# Designing an antibody Fv against a YafQ family toxin

The target was a type II toxin-antitoxin system YafQ family toxin from Paludisphaera.

Target sequence: MSRKRKGERRGPEPTSSTPPEPPPPLTPVFTSQFKRDMKVLANRGWDVAKLQAVMRTIVGCQPLERSRVDHPLRGEWKGCRDCHVEGDWVLIYEIINSEAIFHRTGTHFDVFGR

Starting Fv, numbered sequentially along each chain: VH: QVQLQQPGTDLVKPGASVKLSCKASGYSITKANFHWVKQRPGQGLEWIGNIFPKNGNINQNEKFKNKATLTVDKSSSTAYMHLSSLTSEDSAVYYCAIRQRHDVYWGQGTTLTVSS VL: DIVMTQSQKFMSTSVGDRVSVTCKASQNWLAFVAWYQQKPGQSPKALIYSAKYRFSGVPDRFTGSGSGTDFTLTISDVQSEDLTEYFCEQINMDARTFGGGTKLEIK

A model of the two together, with the target as the first chain:
């Protein structure tokens, strides 16, 4: 119970506002190159479930952990974002309207050539 | 209000090609992602592919890789699908669509008849 | 490749009933399933995305559920305008893949 001043009733502030509704999920889109990248990583024995977890976070419009270093790209990748699945494993994606477009995944060298 | 305008019908001969159009209005062309969907009479829906006018990127169903070519003309806000080497199996309604966060907008569809 | 199967092509129901349309994916993926309604001679109308979220303007008698490989569109208090065809769709790495459709008919 909130504390009241003498001679005046001051009830708790009505909080009629509900928490903001989470944004609706994005629709995933996978490029042909992304599919090829996935095959390469699977052949290397990489744990694809780790990548799927990051993609679920992105399509669910949930914040990525700070350790994933999610950031926008420039130049030929303008409009795309880079985040880390783990270590040197990156995921390149783009959000246009309500779609999450997954472009590339793999080592930094696989994706950027350096 | 988003609207997608498609011609209602097209009649073509086997072996020919056709270019189907989808004109968008009420929406920024650079934010669009145009999808194309095929529906043969009495049958279900089949996704052909999509094109992003902003950067020209295309994703396409492998089944249609050698059948359909997707393009866009940003100045006219029009997406195109070119279908080549037409056969009777290409007779269908072809829809274009744009996904919004809370809505999907569909054209009325073009009924293509491939007939000798 | 993920195949979406709607095992019942036709289902009979009555106005006021509750009916469930099912769709089964051949593989477990991101579980990104949508449902569409299509009336004869008309474009599809989007109902549900991401298995359970209604598109704008869709009546709340339409609910989606499911995860993994099994997905359901439930229509409570069926109206006469609901007696039409329903398609599921899953987005996978190869393509957007539609189910074959389920037509609701009057009992």
């Amino acid at each position: 119970m909130s504390r009241k001043r003498k001679g005046e009733r001051r009830g708790p502030e009505p909080t009629s506002s509900t928490p903001p509704e989470p944004p609706p999920p994005l629709t995933p889109v996978f490029t042909s190159q992304f599919k090829r990248d996935m095959k390469v990583l699977a052949n290397r024995g990489w744990d694809v479930a780790k990548l799927q977890a990051v993609m679920r976070t992105i399509v669910g419009c949930q914040p990525l952990e700070r350790s994933r270093v999610d950031h926008p790209l420039r130049g030929e990748w303008k409009g795309c974002r880079d985040c880390h699945v783990e270590g040197d494993w990156v995921l390149i994606y783009e959000i246009i309207n309500s779609e999450a477009i997954f472009h590339r995944t793999g080592t930094h060298f696989d994706v950027f050539g350096r | 209000q988003v609207q997608l305008q498609q011609p209602g019908t097209d009649l073509v001969k086997p072996g020919a090609s056709v270019k189907l159009s989808c004109k968008a209005s009420g929406y920024s062309i650079t934010k669009a992602n145009f999808h194309w969907v095929k529906q043969r009479p009495g049958q279900g829906l089949e996704w052909i592919g999509n094109i992003f006018p902003k950067n020209g990127n295309i994703n396409q169903n492998e089944k249609f890789k050698n059948k359909a070519t997707l393009t866009v003309d940003k100045s006219s806000s029009t997406a195109y699908m070119h279908l080549s080497s037409l056969t009777s199996e290409d007779s269908a309604v072809y829809y274009c669509a744009i996904r919004q966060r809370h809505d999907v907008y569909w054209g009325q569809g073009t009924t293509l008849t491939v007939s000798s | 490749d993920i195949v979406m199967t709607q095992s019942q092509k036709f289902m009979s129901t009555s106005v006021g009933d509750r009916v469930s349309v099912t769709c089964k994916a051949s593989q477990n993926w991101l579980a990104f399933v949508a449902w569409y309604q299509q009336k004869p001679g008309q474009s599809p109308k989007a109902l549900i995305y991401s298995a359970k979220y209604r598109f704008s303007g869709v009546p709340d008698r339409f609910t989606g559920s499911g995860s993994g490989t099994d997905f359901t569109l439930t229509i409570s208090d069926v109206q006469s305008e609901d007696l039409t065809e329903y398609f599921c769709e899953q987005i996978n790495m190869d393509a957007r893949t539609f189910g074959g459709g389920t037509k609701l008919e009057i009992k």

All structures and binding effects described here were computed rather than measured.

## The heavy-chain edge and the light-chain face

Round 1 made heavy A32F, which came out ahead in the prediction and became the parent, the design on which further substitutions were made. Alanine in this CDR-H1 position had no stable target contact, and phenylalanine only grazed target Asn97. Elsewhere, heavy Asn57 met target Thr31 and heavy Ile58 gained a backbone hydrogen bond to target Ser32, while heavy Tyr27 and Arg101 lost contacts. The benefit may therefore have been indirect.

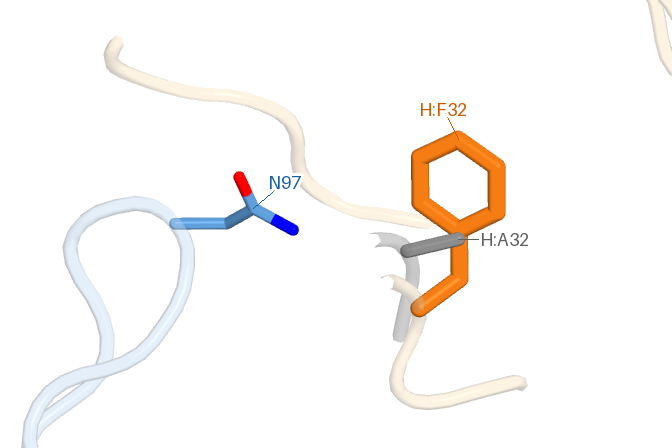
Heavy A32F beside target Asn97, with the old side chain gray, the new one orange and the target blue. Each close-up shows one of several predicted models, with close polar atoms joined by dashes; the text goes by what most predictions agree on, which may be fewer bonds.

Round 2 combined heavy F52S+K54T+I58V with light S50I and underperformed in silico. In the parent, heavy Phe52 lay against target Ile101, heavy Lys54 formed a salt bridge with target Glu94, and light Ser50 touched target Pro25. Removing the ring and the charge plausibly hurt, but the variant could not be placed reliably, and no substitution could be singled out.

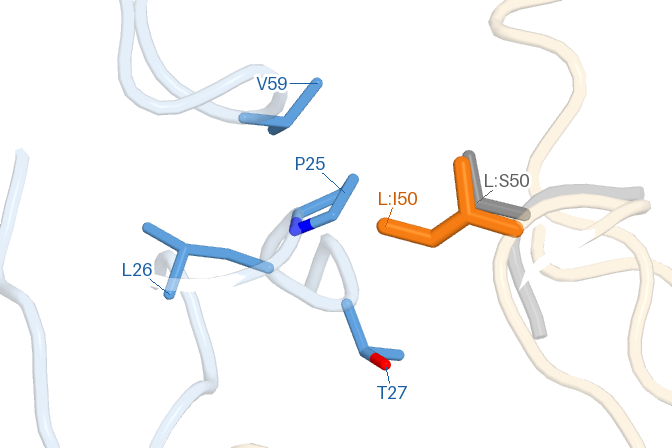
Light S50I overlaid on the parent's pose, with target Pro25, Leu26, Thr27 and Val59.

Light R96T, in round 3, was predicted to bind more weakly. The CDR-L3 arginine had brushed target Thr27, Pro28, Val29 and Glu99, whereas threonine made no lasting contact. Reach, or attraction to the glutamate, may have mattered.

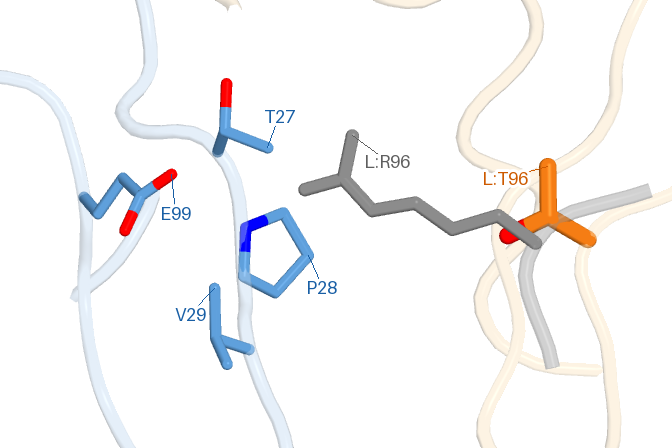
Light R96T with target Thr27, Pro28, Val29 and Glu99.

Round 4 tried light Y49R, which fell far behind in the prediction. This framework tyrosine had rested on target Pro24 and Pro25, and the variant had no dependable pose. Aromatic faces pair well with proline rings, a fit that flexible, charged arginine probably could not reproduce.

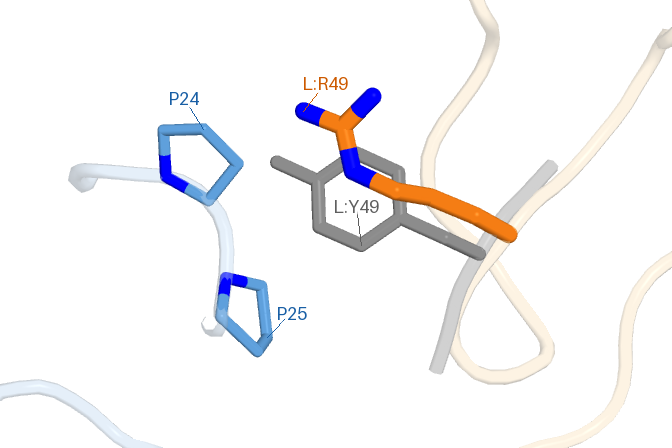
Light Y49R with target Pro24 and Pro25.

## The target's helices and proline-rich loop

In round 5, light M93V outperformed the parent in silico and was kept. The CDR-L3 methionine had packed against target Phe30, Phe34 and Met38. Valine retained both phenylalanines and packed against target Lys35, whose backbone hydrogen bond now involved heavy Gln60 instead. Light Trp29 also gained a backbone hydrogen bond to target Arg56, though it and light Leu30 lost some packing. A compact hydrophobic residue may have let the neighbouring loops settle better.

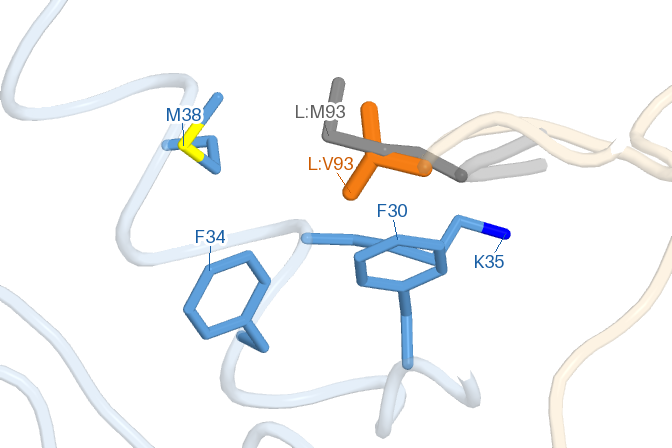
Light M93V with target Phe30, Phe34, Lys35 and Met38.

Round 6 repeated light Y49R on the new parent, and predicted binding was again much weaker. The tyrosine's contact with target Pro24 and Pro25 gave way to an uncertain pose, suggesting that the ring still mattered.

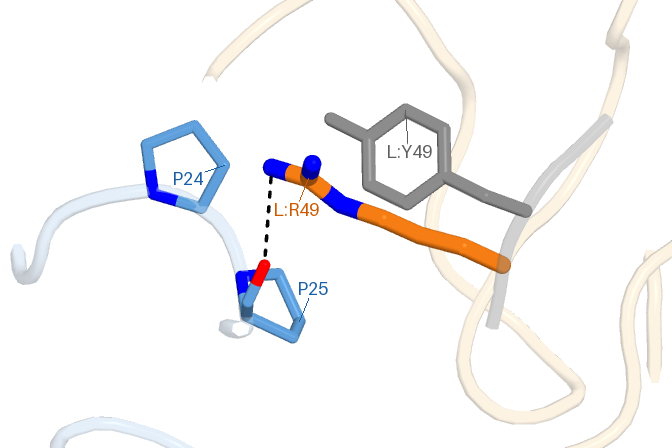
Light Y49R beside the target's Pro24 and Pro25.

Round 7, light S50T, came out behind in the prediction. Both residues touched target Pro25 from CDR-L2, but heavy Arg99 and light Phe32 stopped packing against target Thr27, and light Trp29 lost its bond to target Arg56. The extra methyl group may have nudged a snug interface out of position.

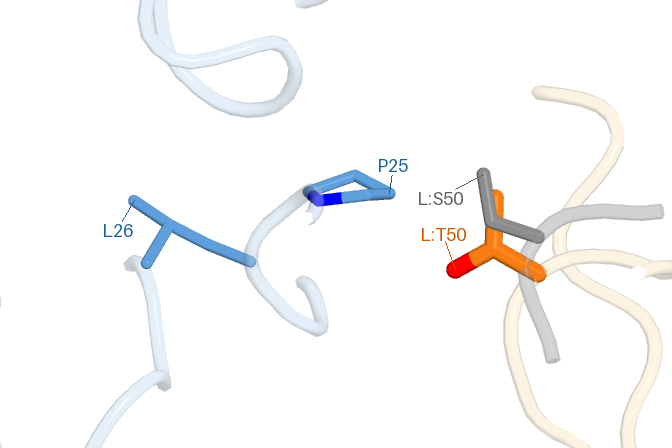
Light S50T with target Pro25 and Leu26.

Round 8 introduced light L30I+Y49T+Y53Q+R96K and underperformed by a wide margin in silico. In the parent, light Leu30 lay against target Pro28, Gln52 and Met55, both tyrosines covered target Pro24 and Pro25, and light Arg96 skimmed target Thr27. No reliable pose emerged. Losing both rings was a plausible cause, although the substitutions were not tested separately.

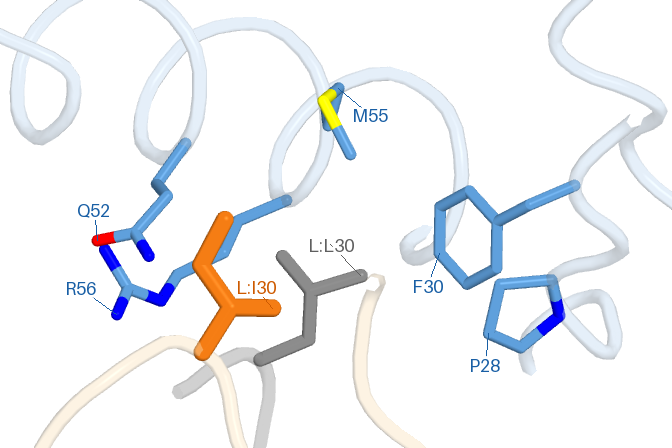
Light L30I overlaid on the parent's pose, with target Pro28, Phe30, Gln52, Met55 and Arg56.

With light Y53M, round 9 gave weaker predicted binding. The CDR-L2 tyrosine had covered target Pro24 and Pro25, while methionine found no steady partner. Hydrophobicity alone apparently could not replace a flat ring.

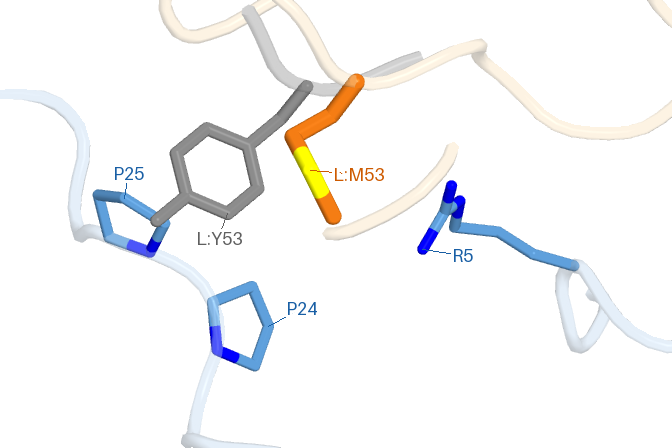
Light Y53M with target Arg5, Pro24 and Pro25.

Round 10 joined heavy N33R+N57Q+I58T to light L30H and came out behind in the prediction. Heavy Arg33 gained a salt bridge to target Glu99, but light His30 lost the leucine's packing and heavy Gln57 only skimmed target Thr31. Heavy position 58 remained marginal, and heavy Phe52, Lys54 and Asn59 lost contacts. Together, the losses seemed to outweigh the new charge pair.

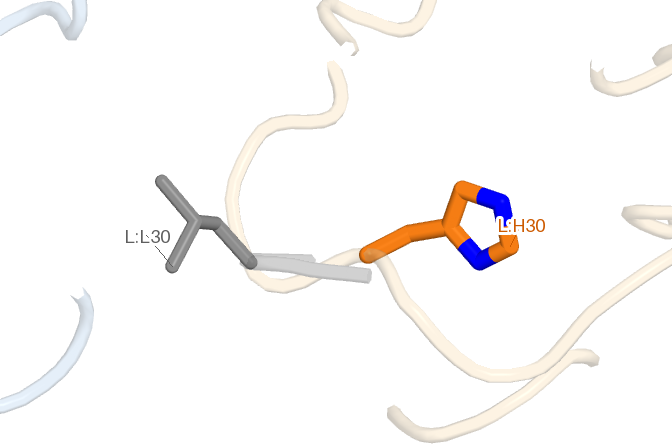
Light L30H, with the parent overlaid on the variant's pose and no target residue near enough to draw.

## The CDR3 loops and their neighbours

Light D94Y, in round 11, drew level with the parent in the prediction and was not kept. Tyrosine preserved the backbone hydrogen bond to target Lys35 and added packing against it, but light Val93 lost its own packing there, so the changes may have cancelled.

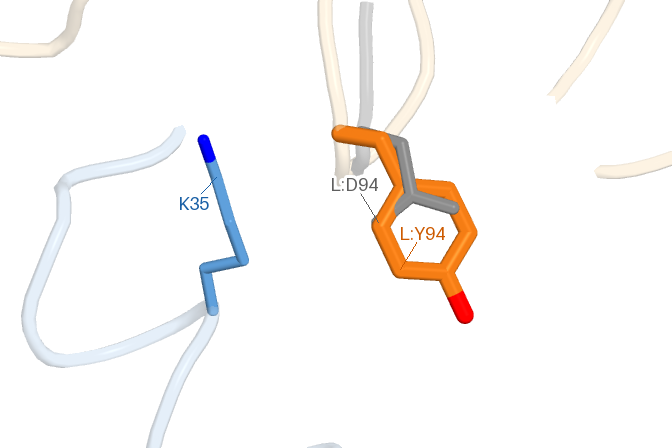
Light D94Y with target Lys35.

Round 12 tested light D94F, which left predicted binding about unchanged and was also set aside. Phenylalanine exchanged the backbone hydrogen bond to target Lys35 for packing, and light Trp29 lost its bond to target Arg56.

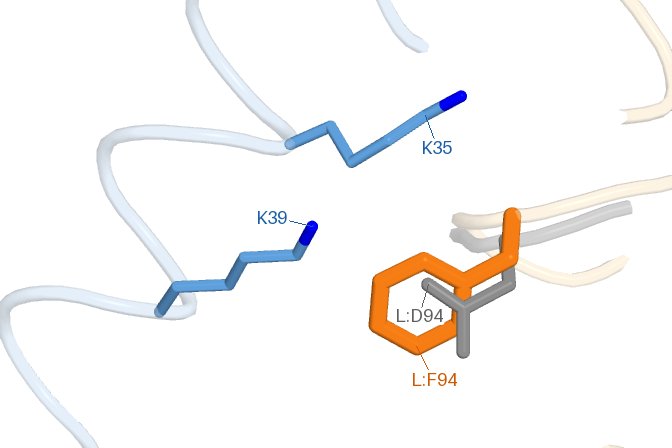
Light D94F with target Lys35 and Lys39.

In round 13, heavy R99Q roughly matched the parent in silico and did not replace it. Glutamine in this CDR-H3 position kept the arginine's packing and hydrogen bond with target Thr27 and added a bond to target Ser98. The positive charge thus seemed dispensable.

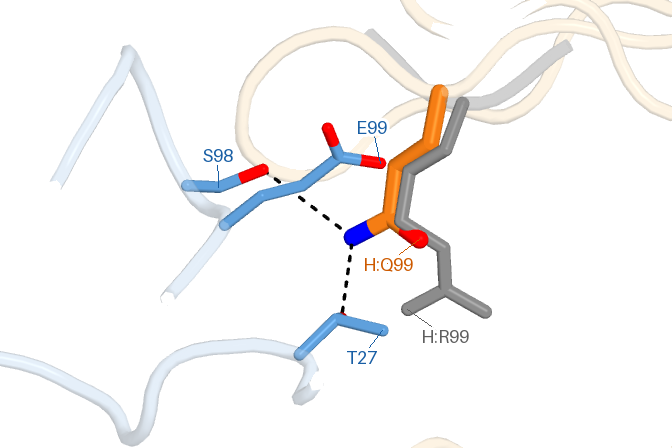
Heavy R99Q with target Thr27, Ser98 and Glu99.

Round 14 paired heavy N57F+R101Q with light F32L+Y53I and was predicted to bind far more weakly. Heavy Phe57 reached target His103, and heavy Gln101 made a backbone hydrogen bond to target Ser98. However, light Leu32 lost target Thr27, light Ile53 lost target Pro24, and heavy Gln60 lost its bond to target Lys35. As in round 9, reduced aromatic cover of the proline-rich stretch may have contributed.

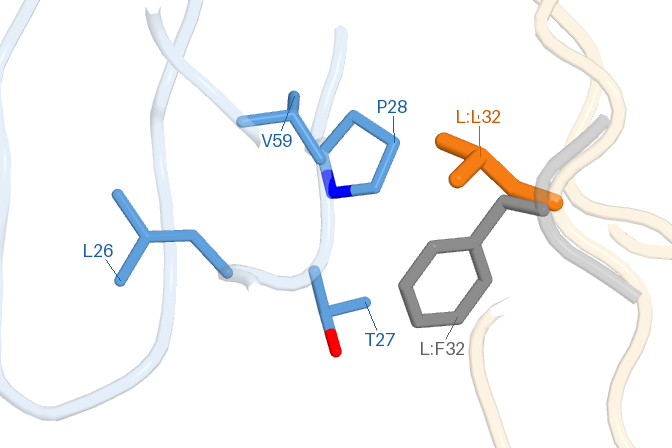
Light F32L with target Leu26, Thr27, Pro28 and Val59.

## CDR-H2 and the surrounding loops

Round 15, heavy N57D, was predicted to bind more tightly and became the parent. Aspartate kept the packing against target Thr31 and added hydrogen bonds to the backbone and side chain of target Ser32. A carboxylate is a good acceptor for the exposed backbone amides at the start of a helix, which probably explained the gain.

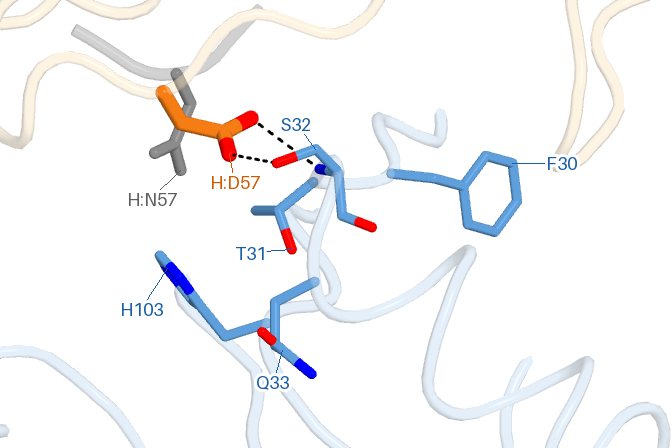
Heavy N57D with target Phe30, Thr31, Ser32, Gln33 and His103.

Light N92G made no appreciable difference to the prediction in round 16, so the parent stayed. Asparagine and glycine both only grazed target Phe30, and light Val93 lost its contact with target Phe34 at little apparent cost.

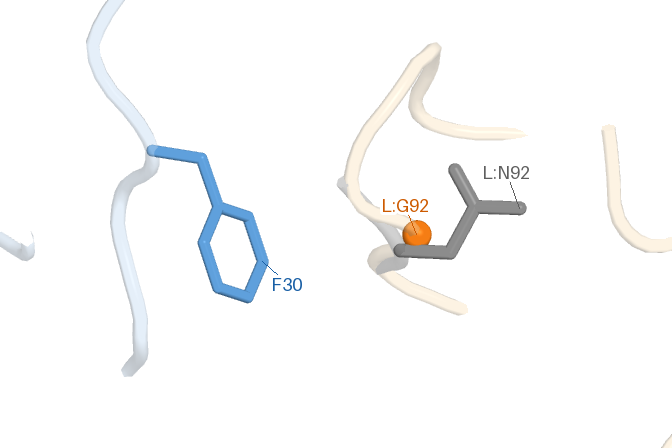
Light N92G with target Phe30.

Round 17 combined heavy N33E+R101N with light N92G+D94F, came out ahead in the prediction and was adopted. Heavy Arg101 had merely brushed target Asn97 and Ser98. Its replacement made backbone hydrogen bonds to target Thr27 and Glu99, packed against target Ser98 and bonded to that residue's backbone. Light Phe94 turned a faint contact into packing along target Lys35, Met38 and Lys39, with a backbone hydrogen bond to the first, while light Gly92 stayed marginal.

Against these gains, heavy Glu33 exchanged a hydrogen bond with target Glu99 for a close approach of like charges, and heavy Lys31 lost target Ile96 and Asn97. Each light substitution had been neutral alone, making heavy R101N a plausible contributor, but only the combination was shown to help.

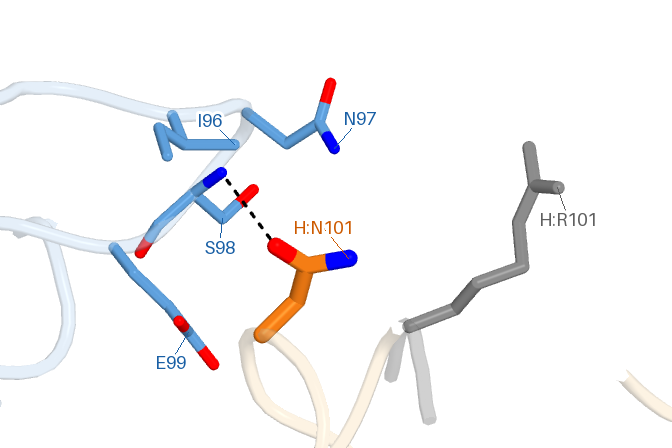
Heavy R101N, with the preceding parent overlaid on the variant's pose, beside target Ile96, Asn97, Ser98 and Glu99.

Round 18 made heavy K54R, which performed about equally in silico and was not retained. The lysine by then had no stable target contact, and arginine only skimmed target Ile96 and Ile101. Heavy Asn59 lost its hydrogen bond to target Lys35.

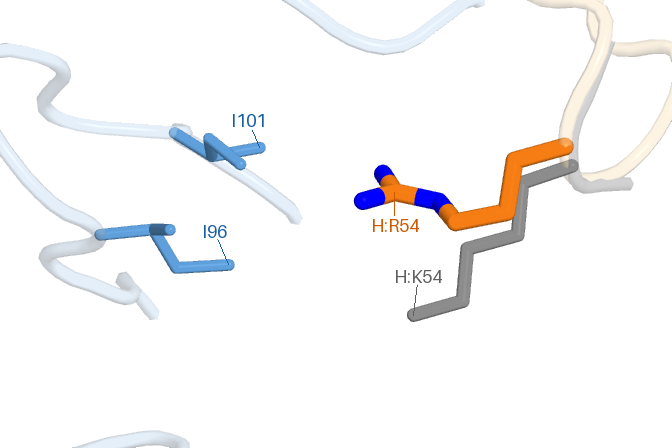
Heavy K54R with target Ile96 and Ile101.

## The whole interface

The best design came from round 17 and carried heavy A32F+N33E+N57D+R101N and light N92G+M93V+D94F. It came out far ahead of the start in the prediction, with a confidently modelled interface.

Final sequence: VH: QVQLQQPGTDLVKPGASVKLSCKASGYSITKFEFHWVKQRPGQGLEWIGNIFPKNGDINQNEKFKNKATLTVDKSSSTAYMHLSSLTSEDSAVYYCAIRQNHDVYWGQGTTLTVSS VL: DIVMTQSQKFMSTSVGDRVSVTCKASQNWLAFVAWYQQKPGQSPKALIYSAKYRFSGVPDRFTGSGSGTDFTLTISDVQSEDLTEYFCEQIGVFARTFGGGTKLEIK

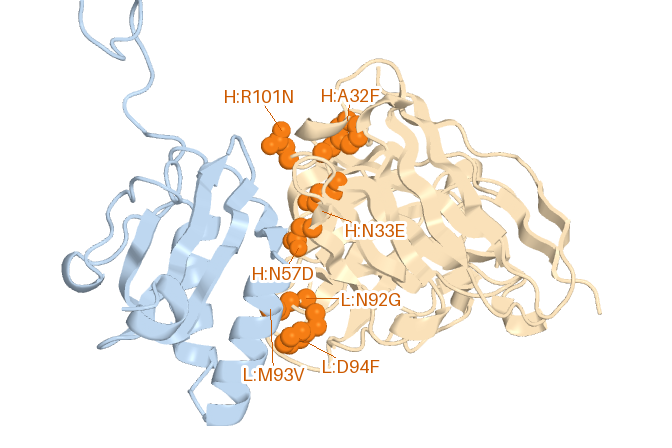
The final complex, with the target pale blue, the binder pale orange and side chains that differ from the start as orange spheres.

The predictions favored aromatic rings at light 32 and 53 against the target's stretch from Pro24 to Pro28, with a small serine at light 50. They also favored keeping light Tyr49 and Arg96, although neither was among the final model's main contacts. The target surface around Phe30, Phe34 and Met55 suited the hydrophobic light Trp29, Leu30, Ile91 and Val93, with light Phe94 accommodated alongside.

From the heavy chain, the predictions mainly favored short hydrogen-bonding residues: Asp57 and Asn59 at target Ser32, and Asn101 with His102 at target Thr27 and Ser98. Heavy Phe52 added packing, and heavy Phe32 seemed to help indirectly. Heavy Glu33 was never tested alone and gave no reason to seek like-charge contacts. The changes to avoid, by these predictions, were removing rings from the proline-rich stretch, enlarging light 50, and giving up established light-chain packing while adding polar contacts elsewhere.